Substitutions in a nanobody modelled against a GSKIP domain-containing protein

The target, a GSKIP domain-containing protein from Metschnikowiaceae (possibly just one domain of it): MSLAEDLTKIAYEYKSYFPLCSLVRNNGDELSIQIETQEGSLLTVVVCERGWSLKGSERYYDTFEALMNIQSPRFRDTFANELLDKLQALVD

The starting binder, a 116-residue nanobody (VHH): EVQLVESGGGLVQAGGSLRLSCAASGSIENADVIGWYRQAPGKQRVVVASILSGGMLLYSNSVKGRFTISRDNAKNTVYLQMNSLKPEDTAVYYCWLLDPRGNQYWGQGTQVTVSS

Predicted complex (target, then binder):
């Protein structure tokens, strides 16, 4: 139950980081996130009890952010800037 | 309660290097964030570099590629290696720690002055 909620939360939270970020379900199969990165890569992201991965991949990551930091340098930079902004706000 | 003491500041020519150290009175291993801020004359304190609890390193764009943050948990010390220094890096540099409860701890600051 929480895996579908995790995917939904992540798709909503990071929608603005990508030209395309959509929740999809294929024929009653697992829920996934379809992403077009700013680099132009098309990715299908899934999550299971082993973690986050690209569909069909045997490599798993603990978080969506860990997966995307590897897949998209522009995501990595945007995410880092958001964290820096949050750190700056703590001292303002 | 954690006390932070900076050292290593000074006067250096543009293009030079300095290494700042921050000694903590207790363990830094469990901090949510530890890092460096700086305050130039007449300006607000701004983030320079940080280490997050998961090991992720963050650098402001103005120092990326020139500064390297690191830590030694056994010595409860965090470092800032500053290379290719510019006059715009002139500031008081503060060590800063955010603990898991949300408390912030600041060092006294160390002056870095970069001359032409």

The site centres on the target's C-terminal helix, which offers a mostly greasy strip made of F79, A80, L83, L84, L87, L90 and V91, with polar Q88 alongside and D92 at the tail. Nearby are a second helical stretch (E65, A66, N69) and a loop (D62, T63). Numbering runs straight along each chain, with no antibody scheme. All the structures and binding effects here come from computation, and none has been measured.

At the start, the nanobody's CDR2 covers the early part of the strip, with M56 against target F79, A80 and L83, and L58 against A80, L83 and L84. V33 of CDR1 and W96 of CDR3 meet target L87, and W96 also reaches L90. The framework contributes too: Y37 hydrogen-bonds to the backbone of target L87, R45 and V47 make backbone hydrogen bonds with Q88, and Y37 and W106 rest against V91. Each mutant is built on and compared with the template, meaning the best design so far.

1. By the calculation, S50F appears to boost binding. The serine at this CDR2 position only grazes target L87, whereas phenylalanine lies against both L84 and L87. Binder Y37 and V47 now close in on L87 as well, and binder Q44 gains a hydrogen bond to target D92, although Q104 gives up its bond to the L90 backbone. The likely explanation is that the ring fills an underused space, replacing a small polar group with a broad nonpolar face that suits the two leucines. This mutant becomes the template.

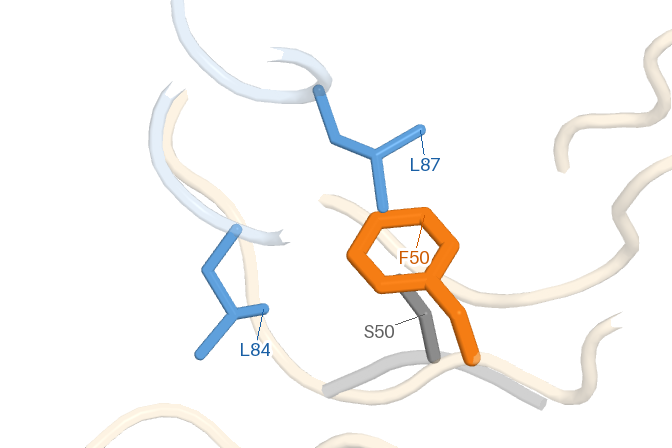
S50F beside target L84 and L87, with the old side chain in gray, the new one in orange and target residues in blue. Here and below, any dashes link polar atoms that lie close in one sampled model; only those that persist from model to model count as bonds in the text.

2. In the presence of F50V+L52S+Y59R, predicted binding is greatly diminished. The model cannot settle on a reliable pose, so there are no new contacts to read. In the template, F50 sits against target L84 and L87, while its CDR2 companions L52 and Y59 just brush L83 and L84, respectively. All three substitutions take away nonpolar surface near a greasy helix, which may be the trouble, but their shares cannot be separated. The template stays.

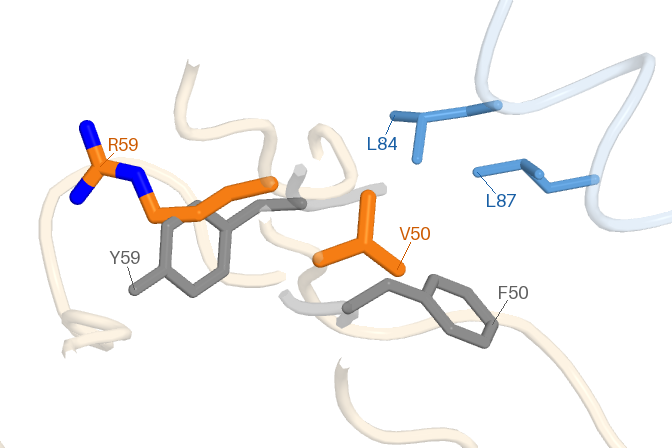
F50V and Y59R, shown with target L84 and L87.

3. Once S53R is in the sequence, affinity is expected to be about the same. Neither serine nor arginine at this CDR2 position keeps a steady contact with the target. A long, charged side chain can presumably be accommodated because it has nothing to collide with, but it finds no partner either. The substitution is not kept.

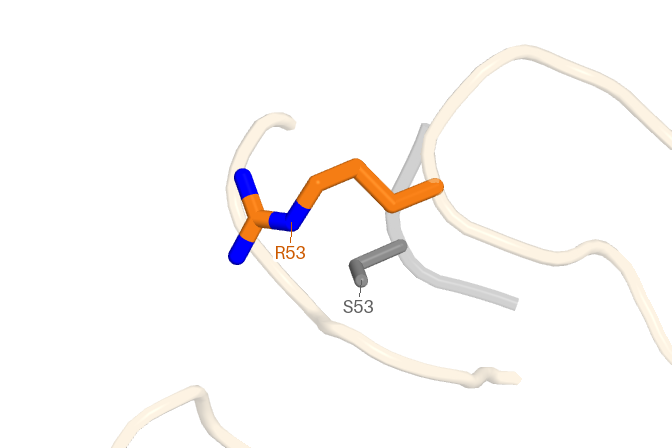
S53R, with no target residue near enough to be drawn.

4. With F50R, modelled binding weakens sharply, and no trustworthy pose emerges. Here position 50 is changed alone, so replacing the ring that covers target L84 and L87 is enough to unsettle the predicted complex. Arginine has plenty of bulk, but its charged tip needs water or hydrogen-bond partners, and leucine side chains provide neither. That mismatch is the probable cause, and F50 remains.

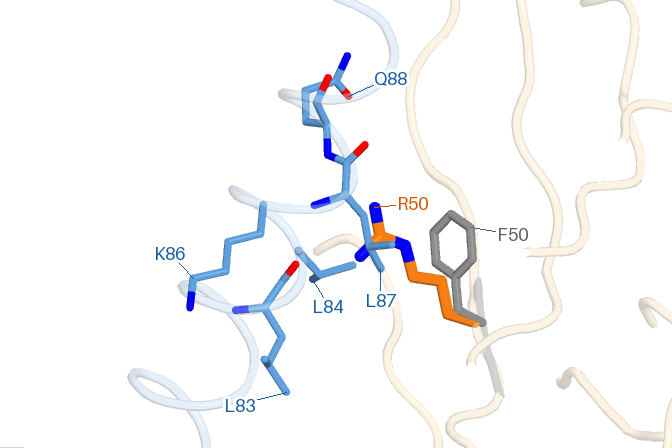
F50R laid onto the earlier design's pose, among target L83, L84, K86, L87 and Q88.

5. Set against the template, I34V+F50S+S53K comes out inferior in predicted binding. Binder positions 34 (CDR1) and 53 have no steady target contact before or after. The return to serine at 50 undoes the contact changes of mutant 1: the side chain only skims target L87, Y37 and V47 no longer press against that leucine, and the Q44 bond to D92 goes while the Q104 bond to L90 comes back. This points to F50S as the main cost, though the other two substitutions are not tested separately here. None is carried forward.

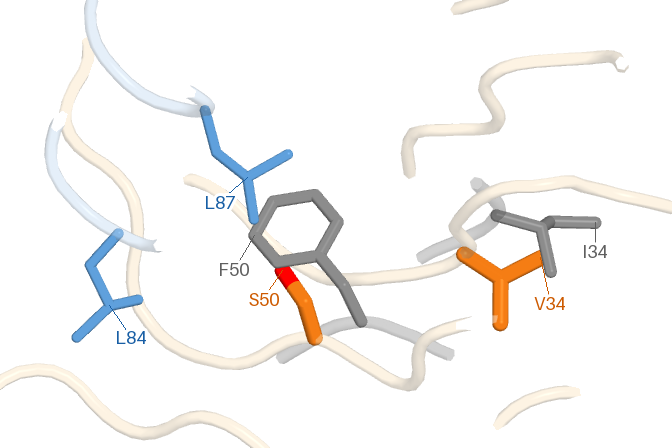
F50S and I34V, shown with target L84 and L87.

6. According to the model, M56V appears to strengthen binding. Methionine at this CDR2 position lies across target F79, A80 and L83, while the shorter valine settles against A66 and N69 on the other helical stretch. Binder L52, previously marginal, now makes proper contact with F79 and L83. It looks as though the compact side chain leaves room for L52 to take over on the main helix, so the loop grips a wider patch despite the smaller residue. The template now carries S50F+M56V.

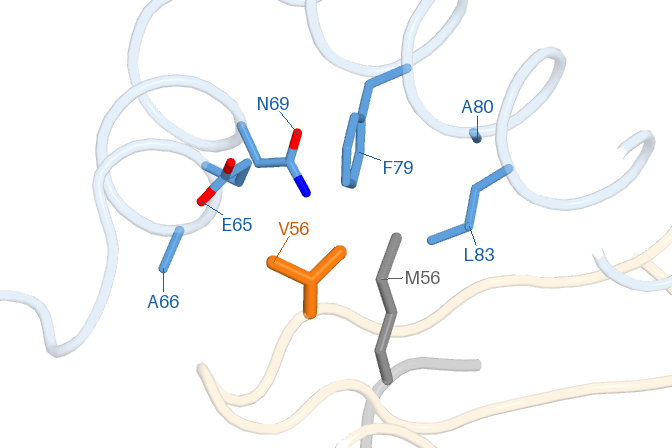
M56V with target E65, A66, N69, F79, A80 and L83 around it.

7. With Y59K present, computed binding appears essentially unaffected. Tyrosine and lysine both make only glancing contact with target L84. Exchanging an aromatic ring for a flexible, charged chain to so little effect suggests that position 59 lies at the fringe of the interface, even though its neighbour L58 rests on the helix. The template keeps Y59.

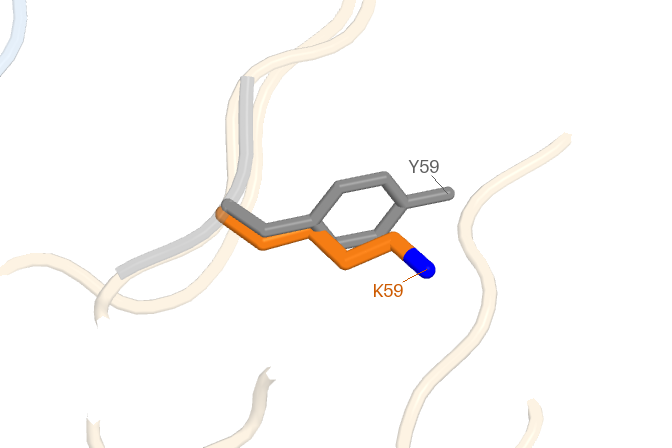
Y59K, with no target residue close enough to appear.

8. After L52V, affinity is predicted to be lower. Leucine reaches target F79 and L83, but valine, a carbon shorter, loses F79 and hardly meets L83. Binder V56 also comes away from target A66 and N69. Both residues are hydrophobic, so the difference is probably one of reach and shape, and the knock-on loss suggests that positions 52 and 56 seat the loop together. L52 is retained.

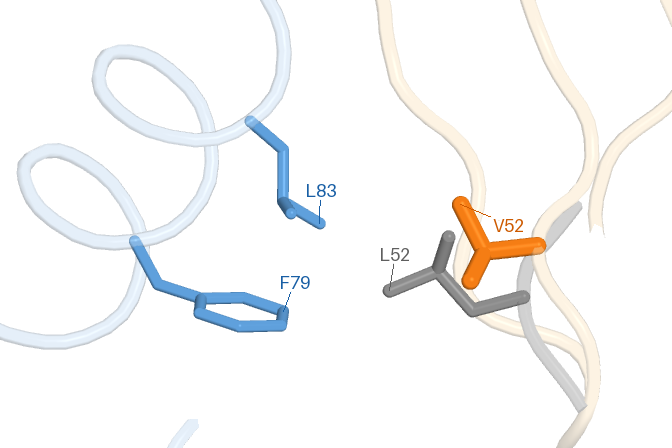
L52V next to target F79 and L83.

9. With I34V, predicted binding holds steady. This CDR1 position has no lasting contact with the target as either residue, and trimming one methyl group is a mild change. The result also supports the reading that I34V was a bystander in mutant 5, albeit on an earlier template. It is not adopted.

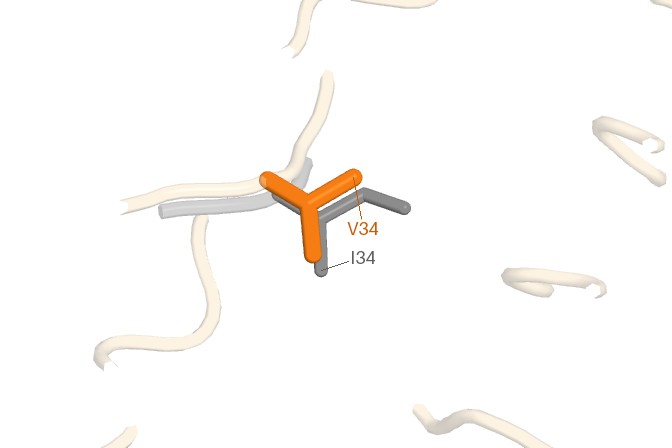
I34V, with no target residue within drawing range.

10. The V56L mutant is compared with the template, and its modelled binding is found to be weaker. Leucine leaves target A66 and N69 and turns to F79, while binder L52 loses its own contact with F79. This resembles the earlier arrangement with methionine. Both longer side chains seem to compete with L52 for the same target ring, whereas valine occupies a separate spot. V56 stays.

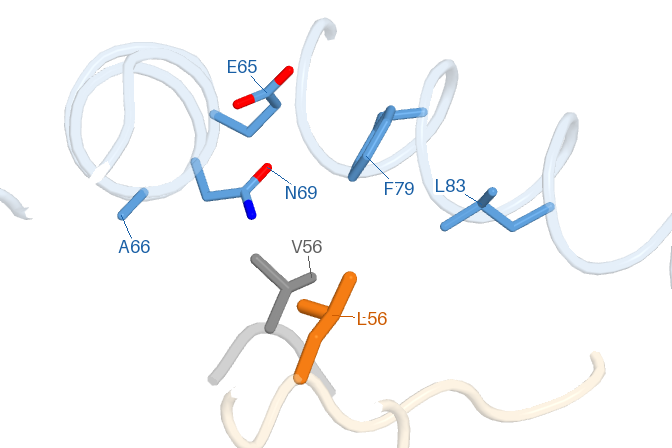
V56L amid target E65, A66, N69, F79 and L83.

11. Going by the prediction, F50I appears to compromise binding severely. Isoleucine still meets target L84 and L87 and even adds L83, so its own contacts look fine. The losses are around it: binder Y37 and V47 stop nestling against L87, and V47 also loses its packing against Q88. A branched side chain apparently cannot stand in for the flat ring in letting these framework residues fit the helix. The template is unchanged.

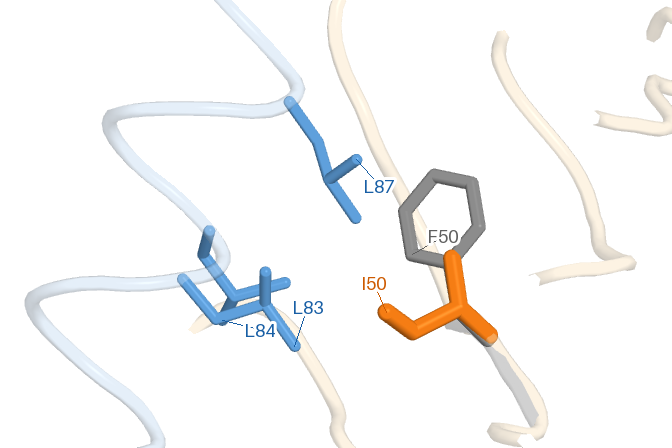
F50I alongside target L83, L84 and L87.

12. With F50L in place, binding in the model appears much reduced. Leucine keeps target L87 but not L84, and the same Y37 and V47 contacts disappear as with isoleucine. CDR3 makes some gains near the end of the helix, with W96 on target V91, L98 on L90 and Q104 bonding to the L90 backbone, but these evidently do not compensate. Hydrophobicity alone seems insufficient at position 50, although the contacts do not explain why these aliphatic residues cost more than the serine-containing mutant 5 did. F50 is kept.

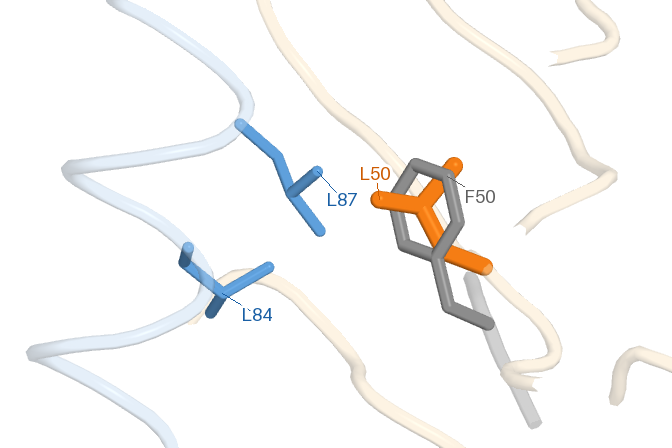
F50L facing target L84 and L87.

13. Once S53R+L98K+Q104Y is introduced, the expected affinity is higher. In CDR3, glutamine at 104 only brushes target L90, whereas tyrosine rests firmly against it, and position 98 has no steady contact as leucine or lysine. In CDR2, S53 by now grazes target T63, and arginine extends that light contact to D62, an acidic residue that could suit its charge. A ring covering L90 is the most visible gain, and S53R was neutral on an earlier template, but no mutant isolates Q104Y, so the credit belongs to the set. All three enter the template.

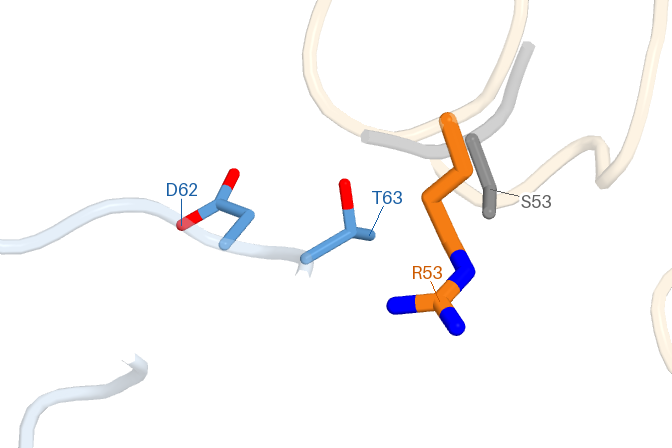
S53R near target D62 and T63.

14. With L52W+G54L+Y59I, computed binding falls steeply. Tryptophan retains target F79 and L83 and adds E65. Leucine at 54 presses against D62, where glycine lay lightly along D62, T63 and A66, and position 59 still only skims L84. Binder V33 gains contact with target L87, but V56 loses A66. The added bulk may crowd CDR2 out of its fit, and it puts nonpolar groups against two acidic residues, though no single substitution can be blamed. The mutant is dropped.

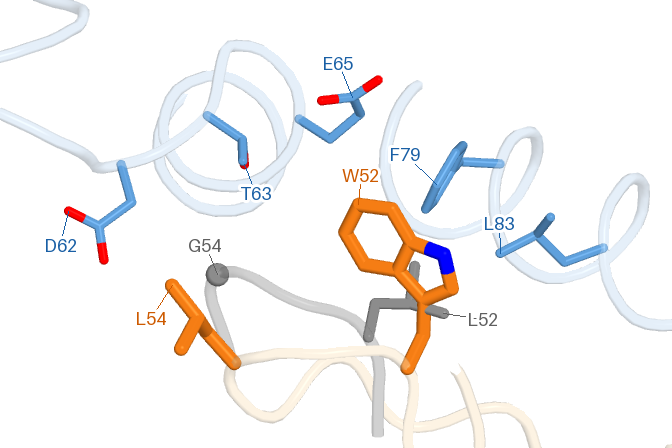
L52W and G54L with target D62, T63, E65, F79 and L83.

15. Measured against the template in the calculation only, F50V+R53E+Y59I is far inferior in predicted binding. Valine touches target L87 but misses L84. Binder Y37 loses its packing against L87, Q44 its bond to D92 and R45 its contact with V91. Glutamate at 53 keeps a faint touch on T63 but none on the like-charged D62, and I59 stays peripheral. Losing the ring fits every other replacement of F50, although the charge reversal or Y59I may contribute. The template stands.

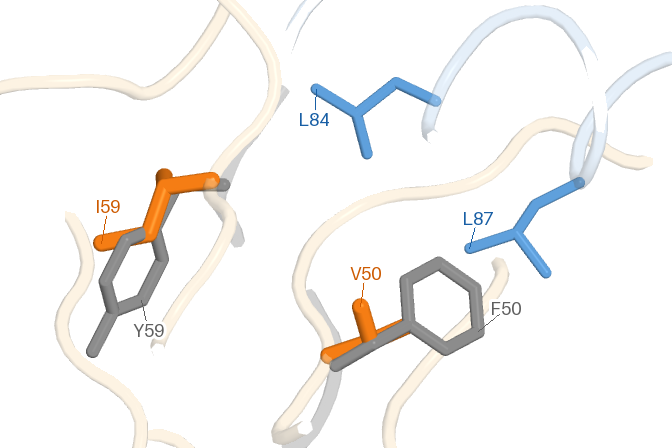
F50V and Y59I, shown with target L84 and L87.

16. In the simulation, G54P appears to do major harm to binding. Glycine's light contacts with target D62, T63 and A66 vanish, and proline makes no steady ones. The effect spreads along CDR2, with L52 losing target F79 and V56 losing A66 and N69. Glycine allows backbone angles that proline's ring forbids, so the loop is probably forced out of the shape that presents both neighbours. G54 is retained.

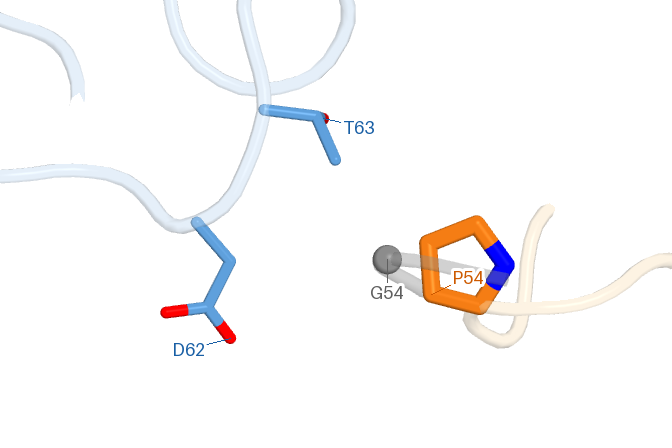
G54P beside target D62 and T63.

The best design overall is mutant 13, which carries S50F+S53R+M56V+L98K+Q104Y. Its interface is modelled with confidence, and its predicted binding is far better than that of the starting nanobody.

Its sequence: EVQLVESGGGLVQAGGSLRLSCAASGSIENADVIGWYRQAPGKQRVVVAFILRGGVLLYSNSVKGRFTISRDNAKNTVYLQMNSLKPEDTAVYYCWLKDPRGNYYWGQGTQVTVSS

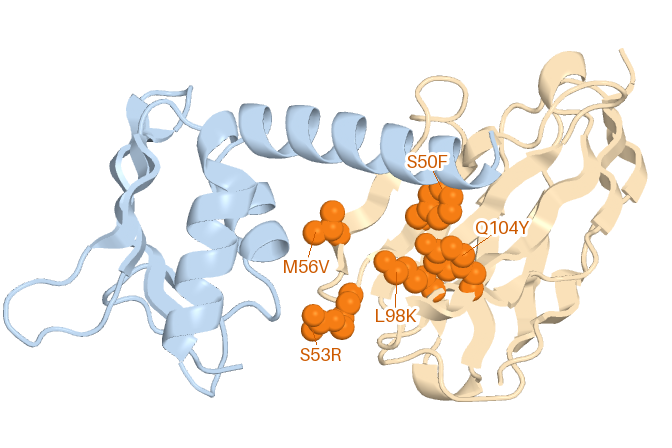
The whole final complex, with the target in pale blue, the binder in pale orange and side chains that differ from the start as orange spheres.

For this target, the predictions favor close-fitting nonpolar cover along the C-terminal helix. At the centre, they favor phenylalanine at binder position 50 over target L84 and L87, flanked by Y37, V47, L58 and W96. Framework hydrogen bonds from Y37, R45, V47 and Q44 tie down target L87, Q88 and D92, and W106 helps cover V91, though none of these binder positions was varied. In CDR2, the preferred combination is leucine at 52 for target F79 and L83, a compact valine at 56 for A66 and N69, and glycine at 54 between them. Tyrosine at 104 over target L90 is favored as part of a set with R53 and K98.

Binder positions 34, 53 and 59 accept the single substitutions tried with little predicted effect. The changes to avoid, on these predictions, are a small, aliphatic or charged residue at 50, a shorter one at 52, a longer one at 56, proline at 54, and probably added bulk at 52 and 54 together.